# A nanobody against a rhodanese-related sulfurtransferase

An arginine stands out at this site on a rhodanese-related sulfurtransferase from Rhodobacterales. It sits on a helix just beyond a short loop of small residues, with a methionine one turn further along. The binder is a nanobody of 120 residues, numbered sequentially along the chain rather than by an antibody scheme.

Target sequence: MLNFMMGRQATASRMSPQEAVTKSKNGEVIVVDVRDHNELMMTGKAEGAVHIPLSVLQMQVNPSSPDFHPALDTSKPIAVYCASGARSSMAAQVFQQHGFDEVHNIGGLGHWQMAGGNIERA

Starting nanobody: EVQLVESGGGLVQAGGSLRLSCAASGFTSSNIDAYWYRQAPGKEREWVAAILINGPTLYADSVKGRFTISRDNSKNTVYLQMNSLKPEDTAVYYCNVEYLVSPLYAEEYWGQGTQVTVSS

Computed backbone of the complex, before any changes:
Amino acid sequence: MLNFMMGRQATASRMSPQEAVTKSKNGEVIVVDVRDHNELMMTGKAEGAVHIPLSVLQMQVNPSSPDFHPALDTSKPIAVYCASGARSSMAAQVFQQHGFDEVHNIGGLGHWQMAGGNIERA
Amino acid sequence: EVQLVESGGGLVQAGGSLRLSCAASGFTSSNIDAYWYRQAPGKEREWVAAILINGPTLYADSVKGRFTISRDNSKNTVYLQMNSLKPEDTAVYYCNVEYLVSPLYAEEYWGQGTQVTVSS
């Protein structure tokens, strides 16, 4: 069993969706939705989440870029979600490459909802 | 049943080129987000390139300008064209796909990987 490998990198998601819901309410984590605009129009997004489509993420999470998203803060943990977690896996690596030391893939919007998270309409 | 089979890996001299293929069965490549990842010995698996269902292509900074991801829907295949290869590109390359079933549910699949070795 390779438990060492899963627990040794800052890239491993350790935050559950339940924990993300709680910490988001307390301002202790920044929740990021990396889905397309049309998906948000269909479902809304996690309450309080910052929306940064995956296609533009590299430009908006670089603190040295004029396009750096104003709601991001490198001193706070990031919890990223998409529809299932696959886009969020890529997104987590992009965040980490730009100075975000604690980044968690919390899966999809459905996991957020099942964990009791509120949905904010677009 | 979905299967992903990577091919096209091998040994190549620095500065050379390889084209990796990810042949999919059980779905059409036009309905997926597709990703290439790589893992060098002793390193974490790292994202390399993505081609999204609506067409955008995205690249890790370390490969921008050298690698091109594409798909051929007639062959149900995703490609990674790798040019100007460097020894640091040596890794096992993995195809990863996501099929979005609904706004709240998707299926994810991985291939078994293909070795790329770049000698100096």
């Amino acid at each position: 069993m390779l438990n060492f490998m899963m627990g040794r990198q800052a890239t491993a998601s350790r935050m559950s969706p339940q924990e993300a819901v709680t910490k988001s309410k307390n301002g202790e984590v920044i929740v990021v939705d990396v889905r397309d605009h049309n998906e948000l129009m269909m479902t809304g997004k996690a309450e309080g989440a910052v929306h940064i489509p995956l296609s533009v993420l590299q430009m908006q999470v670089n603190p040295s870029s004029p396009d750096f998203h104003p709601a991001l803060d490198t001193s706070k943990p990031i919890a990223v979600y998409c529809a299932s977690g696959a886009r969020s896996s890529m997104a987590a690596q992009v965040f980490q490459q730009h100075g975000f030391d604690e980044v968690h893939n919390i899966g999809g919007l459905g996991h957020w909802q099942m964990a009791g998270g509120n949905i904010e309409r677009a | 049943e979905v299967q992903l089979v990577e091919s096209g890996g091998g040994l190549v001299q620095a500065g050379g080129s390889l084209r990796l293929s990810c042949a999919a069965s059980g779905f059409t490549s036009s309905n997926i987000d597709a990703y290439w990842y790589r893992q060098a010995p002793g390193k974490e698996r790292e994202w390399v390139a993505a081609i999204l269902i609506n067409g955008p292509t995205l690249y890790a900074d370390s490969v921008k300008g050298r690698f091109t991801i594409s798909r051929d829907n007639s062959k149900n295949t995703v490609y990674l064209q790798m040019n100007s290869l460097k020894p640091e590109d040596t890794a096992v390359y993995y195809c990863n796909v996501e099929y979005l079933v609904s706004p709240l549910y998707a299926e994810e699949y991985w291939g078994q990987g293909t070795q790329v070795t770049v000698s100096s």

Every structure and ranking here is a computed prediction of the interface, and none is a laboratory measurement. Each candidate makes one swap in the running best and is compared with it.

## The CDR2 and CDR3 margins

The first candidate, p.Ile53Lys in CDR2, ranks higher and becomes the running best. The binder's isoleucine has no steady contact with the target, and the lysine comes near the target's arginine, Arg87. Like charges normally repel, so the contacts do not explain the gain.

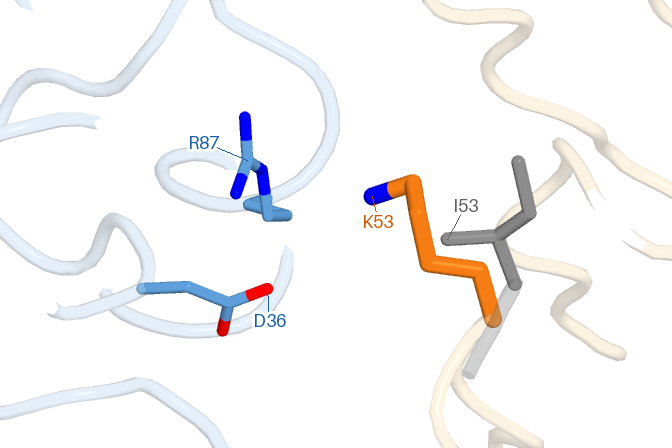
The p.Ile53Lys swap near target Asp36 and Arg87, with the old side chain gray, the new one orange and target residues blue. These views use one predicted model apiece and draw its polar contacts as dashes; a bond that most other predictions lack is treated as absent in the text.

In CDR3, p.Ala106Gly leaves the ranking about where it is and is not kept. Alanine rests against target Ala83, whereas glycine only grazes Ala83 and Ser84. The lost methyl group apparently contributes little.

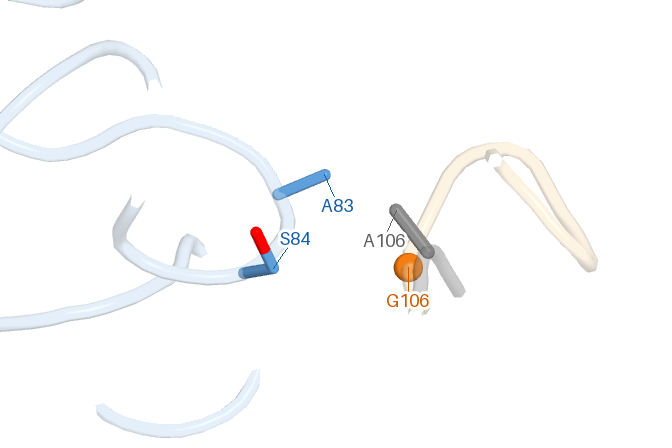
The p.Ala106Gly swap beside target Ala83 and Ser84.

## The methionine patch and the arginine's flank

With p.Leu58Tyr in CDR2, the candidate ranks far lower. Leucine lies against target Leu54, Ser55 and Met90, and tyrosine lets go of Ser55. Elsewhere, binder Tyr35 loses target Met90, binder Trp47 loses target Gln58, and binder Arg45 gives up its backbone hydrogen bond to target Gln93. Such scattered losses suggest that the larger ring unsettles the surrounding fit.

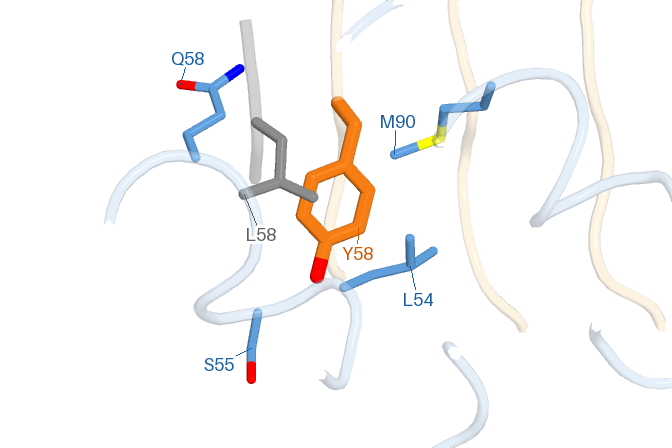
The p.Leu58Tyr swap among target Leu54, Ser55, Gln58 and Met90.

The CDR1 swap p.Asp33Tyr ranks higher and is carried forward. Aspartate forms a salt bridge with target Arg87; tyrosine instead lies against that arginine and hydrogen-bonds to both it and target Asp36. A neutral ring with a hydroxyl plausibly suits a spot where opposite charges sit together. Binder Lys53 also leaves the vicinity of Arg87, which may help, while binder Pro56 loses contact with target Ser55.

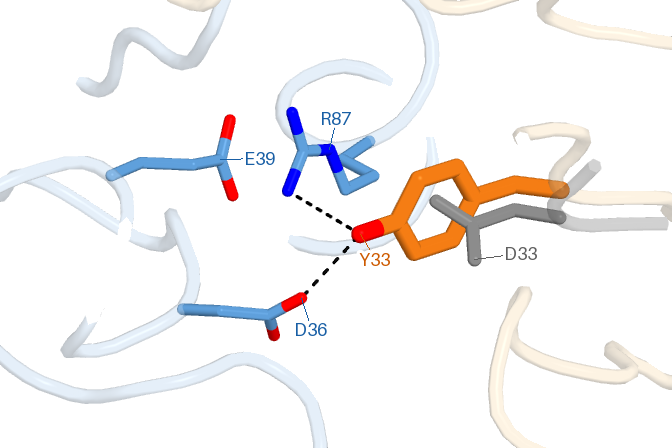
The p.Asp33Tyr swap facing target Asp36, Glu39 and Arg87.

Back in CDR3, p.Ala106Pro ranks far lower. Alanine only brushes target Ala83 and Ser84 in the current model, while proline presses against both, and binder Glu98 gains a hydrogen bond to the Ser84 backbone. The added contacts do not account for the fall. Proline may restrict the loop's shape in a way that alanine and glycine do not.

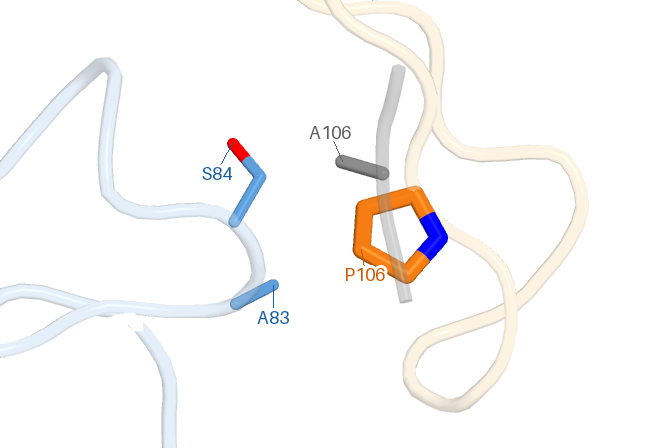
The p.Ala106Pro swap beside target Ala83 and Ser84.

A candidate carrying p.Tyr33Glu ranks far lower. Glutamate restores a salt bridge with target Arg87, but gives up tyrosine's packing and hydrogen bonds and brings negative charge near target Asp36. Both acids tried here trail tyrosine, suggesting that complementing the arginine alone is not enough.

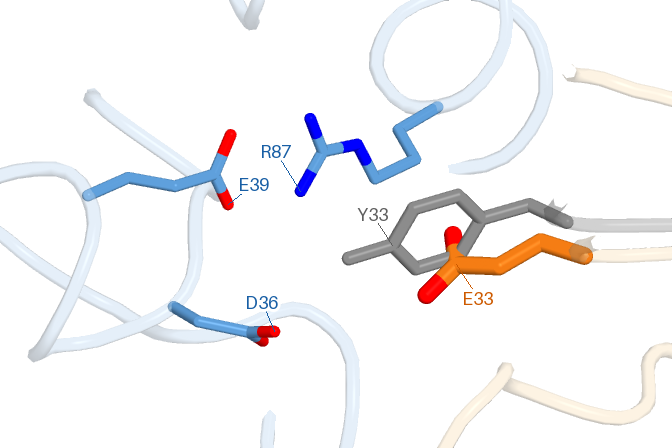
The p.Tyr33Glu swap facing target Asp36, Glu39 and Arg87.

## CDR3 at the rim and the serine loop

The swap p.Leu104Tyr ranks about level, so leucine stays. Leucine touches target Thr43 and Leu109, and tyrosine retains only Thr43. This spot seems to accept either large side chain.

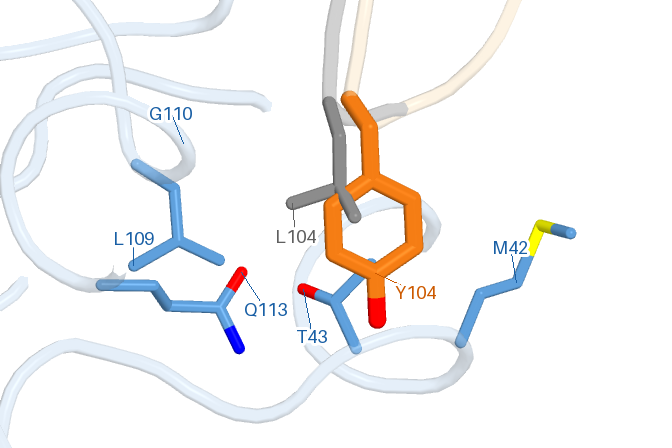
The p.Leu104Tyr swap near target Met42, Thr43 and Leu109.

Reversing a charge with p.Glu98Lys yields a candidate that ranks far lower. Glutamate hydrogen-bonds to target Ser84, sits against Ala86 and forms a salt bridge with Arg87. With lysine, the prediction cannot place the nanobody reliably, so its new contacts are unknown. Repulsion from the arginine is a likely contributor, along with the loss of glutamate's polar interactions.

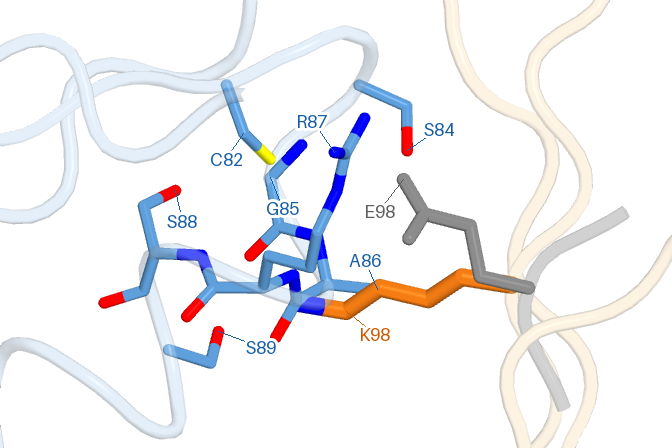
The p.Glu98Lys variant laid onto the earlier design's pose, beside target Ser84, Ala86 and Arg87.

At the same position, p.Glu98Val also ranks far lower. Valine keeps the contact with target Ala86 but can form neither the hydrogen bond nor the salt bridge. Binder Tyr35 loses target Arg87, and binder Tyr37 loses its hydrogen bond to the backbone of target Met90, though binder Leu52 picks up target Leu54. Since a neutral replacement also fares badly, the carboxylate itself appears to matter.

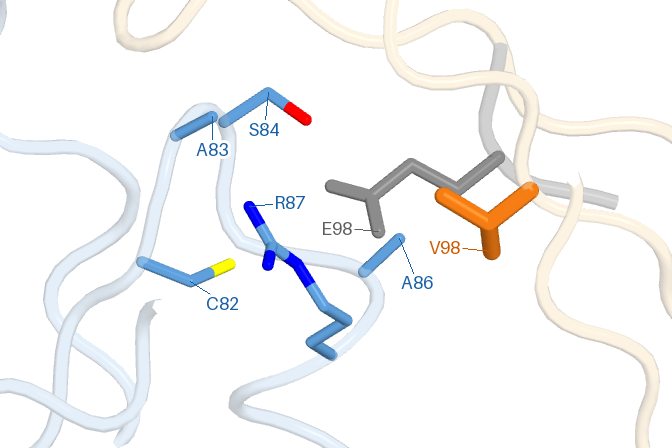
The p.Glu98Val swap beside target Ser84, Ala86 and Arg87.

## The leucine patch and the CDR3 edge

The candidate with p.Leu58Phe ranks lower. In the running best, leucine contacts target Leu54 and Met90; phenylalanine keeps Met90 but trades Leu54 for Ser55. New contacts from binder Trp47 to target Gln93 and binder Leu52 to target Leu54 do not compensate. Both rings trail leucine, which points to shape as the difficulty, with tyrosine's hydroxyl perhaps adding to it.

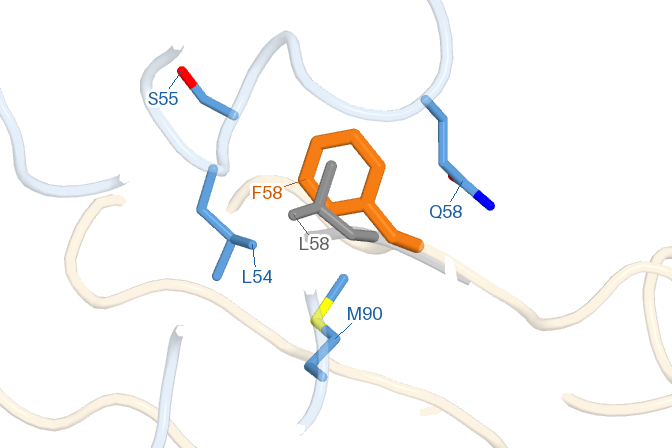
The p.Leu58Phe swap among target Leu54, Ser55, Gln58 and Met90.

Tried again, now with Tyr33 in place, p.Ala106Gly ranks much the same and is set aside. Both residues merely skim target Ala83 and Ser84. Binder Glu98 gains packing against Ser84 and a hydrogen bond to its backbone, without evident benefit.

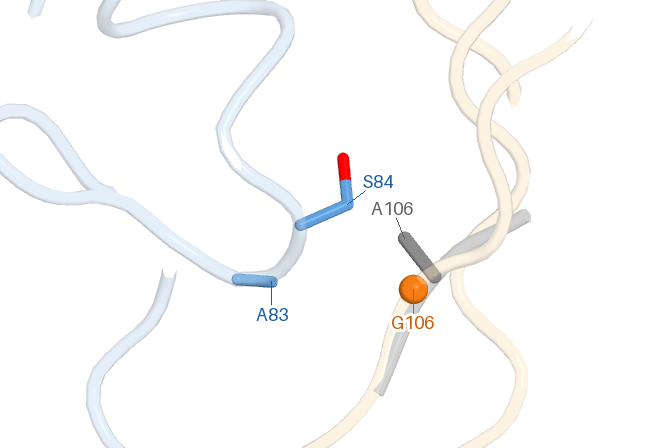
The p.Ala106Gly swap in the Tyr33 background, beside target Ala83 and Ser84.

Nearby, p.Leu104Asn ranks lower. Leucine's packing against target Thr43 and Leu109 gives way to faint contact with Thr43 and Ala83. Because tyrosine also loses Leu109 without penalty, the likelier cause is that small, polar asparagine covers Thr43 poorly.

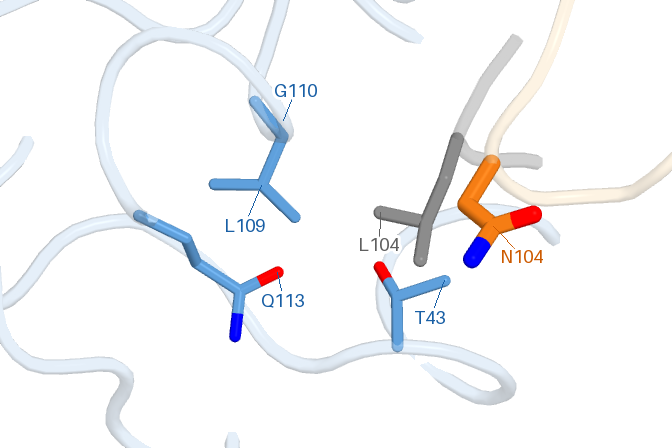
The p.Leu104Asn swap near target Thr43 and Leu109.

## Along the arginine's helix

In CDR1, p.Tyr35Lys makes no real difference to the ranking and is not adopted. Tyrosine spans target Ala86, Arg87 and Met90, while lysine retains only Met90, presumably through its hydrocarbon stem. Binder Tyr33 gains packing against target Asp36. The contacts do not make clear why losing the ring and adding positive charge is tolerated.

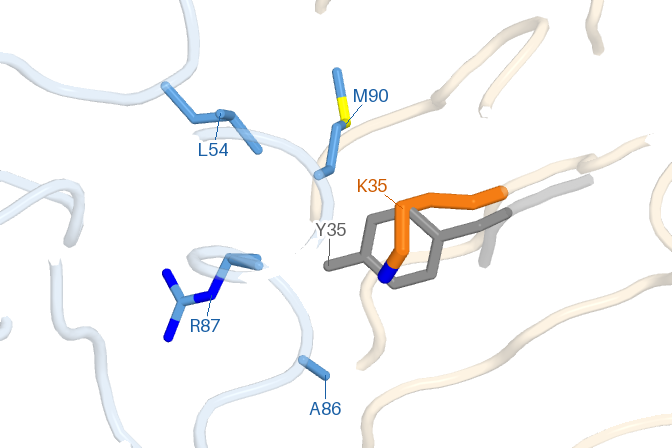
The p.Tyr35Lys swap facing target Leu54, Ala86, Arg87 and Met90.

The CDR3 candidate p.Leu100Met ranks alongside the running best, which stays unchanged. Leucine leans on target Glu39, whereas methionine makes only glancing contact with Glu39, Ala83 and Arg87. Close packing here seems to count for little.

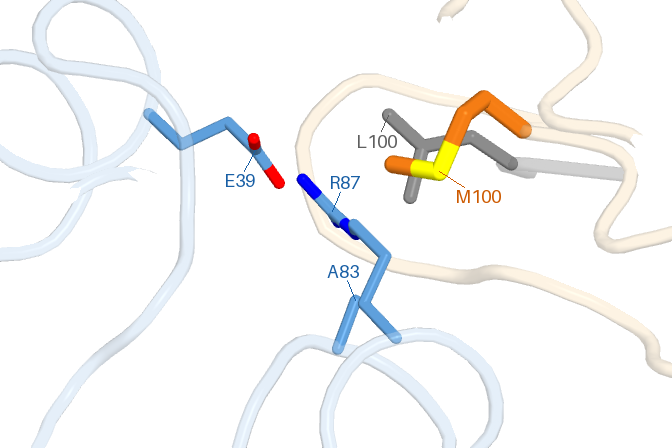
The p.Leu100Met swap near target Glu39, Ala83 and Arg87.

With p.Tyr35Phe, the candidate ranks higher and takes over as the running best. Phenylalanine keeps tyrosine's contacts with target Ala86, Arg87 and Met90 and adds Leu54. Binder Leu52 also reaches target Leu54, binder Tyr33 settles against target Asp36, and binder Glu98 hydrogen-bonds to the backbone of target Ser84. A ring without a hydroxyl may fit this largely nonpolar patch better than either tyrosine or lysine, both of which end in polar groups.

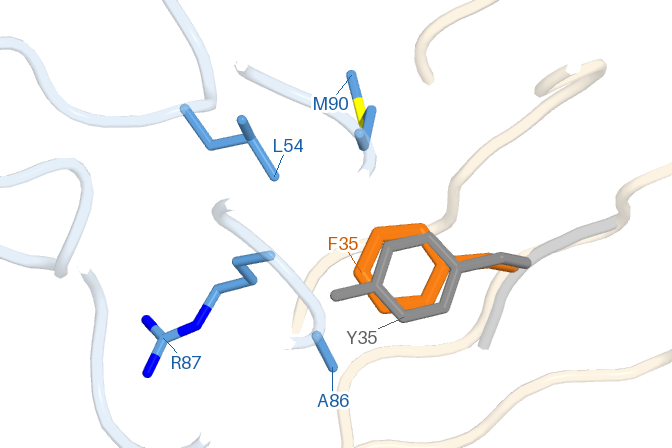
The p.Tyr35Phe swap facing target Leu54, Ala86, Arg87 and Met90.

## The CDR2 periphery

The ranking holds roughly steady with p.Tyr59Gln, and tyrosine is retained. Both residues hydrogen-bond through their backbone to target Gln58, an interaction that should depend little on the side chain.

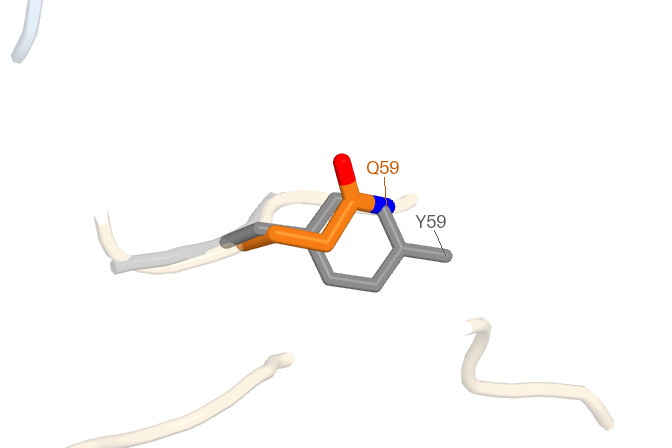
The p.Tyr59Gln swap, with no target residue close enough to be drawn.

The charge reversal p.Lys53Glu ranks about the same, so lysine remains. Lysine scarcely meets target Asp36, while glutamate puts a like charge near it, and binder Leu52 loses target Leu54. With either charge accepted, the earlier gain over isoleucine may reflect a preference for a polar side chain, although the contacts do not establish this.

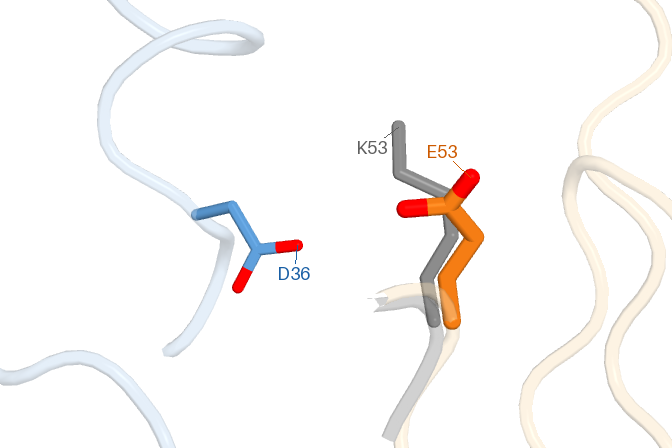
The p.Lys53Glu swap near target Asp36.

## The assembled interface

The best design overall combines p.Ile53Lys, p.Asp33Tyr and p.Tyr35Phe. It ranks far higher than the starting nanobody, and its interface is predicted with confidence.

Final nanobody: EVQLVESGGGLVQAGGSLRLSCAASGFTSSNIYAFWYRQAPGKEREWVAAILKNGPTLYADSVKGRFTISRDNSKNTVYLQMNSLKPEDTAVYYCNVEYLVSPLYAEEYWGQGTQVTVSS

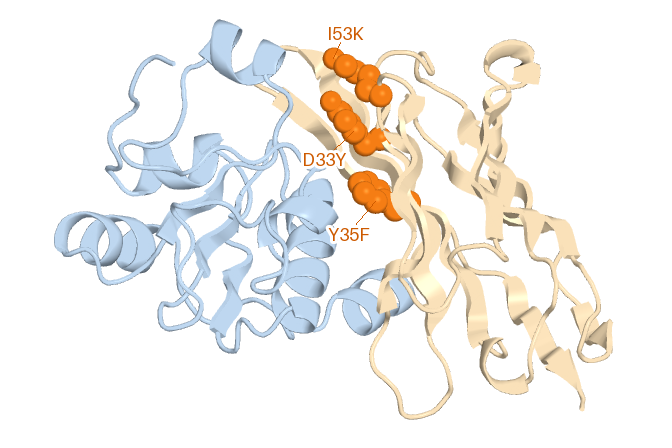
The whole final complex, with the target pale blue, the binder pale orange and the side chains that differ from the start shown as orange spheres.

Around target Arg87, the predictions favor a division of labor. Binder position 98 supplies a glutamate that pairs with the arginine and hydrogen-bonds to target Ser84. Position 33 supplies a tyrosine that engages target Asp36 as well as Arg87.

Over target Leu54 and Met90, they favor nonpolar side chains of the appropriate shape: phenylalanine at binder position 35 and leucine at 58. The binder's framework residues Tyr37, Arg45 and Trp47 extend the modelled interface across target Met90, Gln93 and Val94, though none is tested by a swap.

The binder's margins are more permissive. Position 104 suits a large side chain against target Thr43, 106 accepts alanine or glycine, 53 takes either charge, and 59 and 100 tolerate the replacements tried. The predictions disfavor lysine or valine at 98, an acid at 33, an aromatic ring at 58, asparagine at 104 and proline at 106.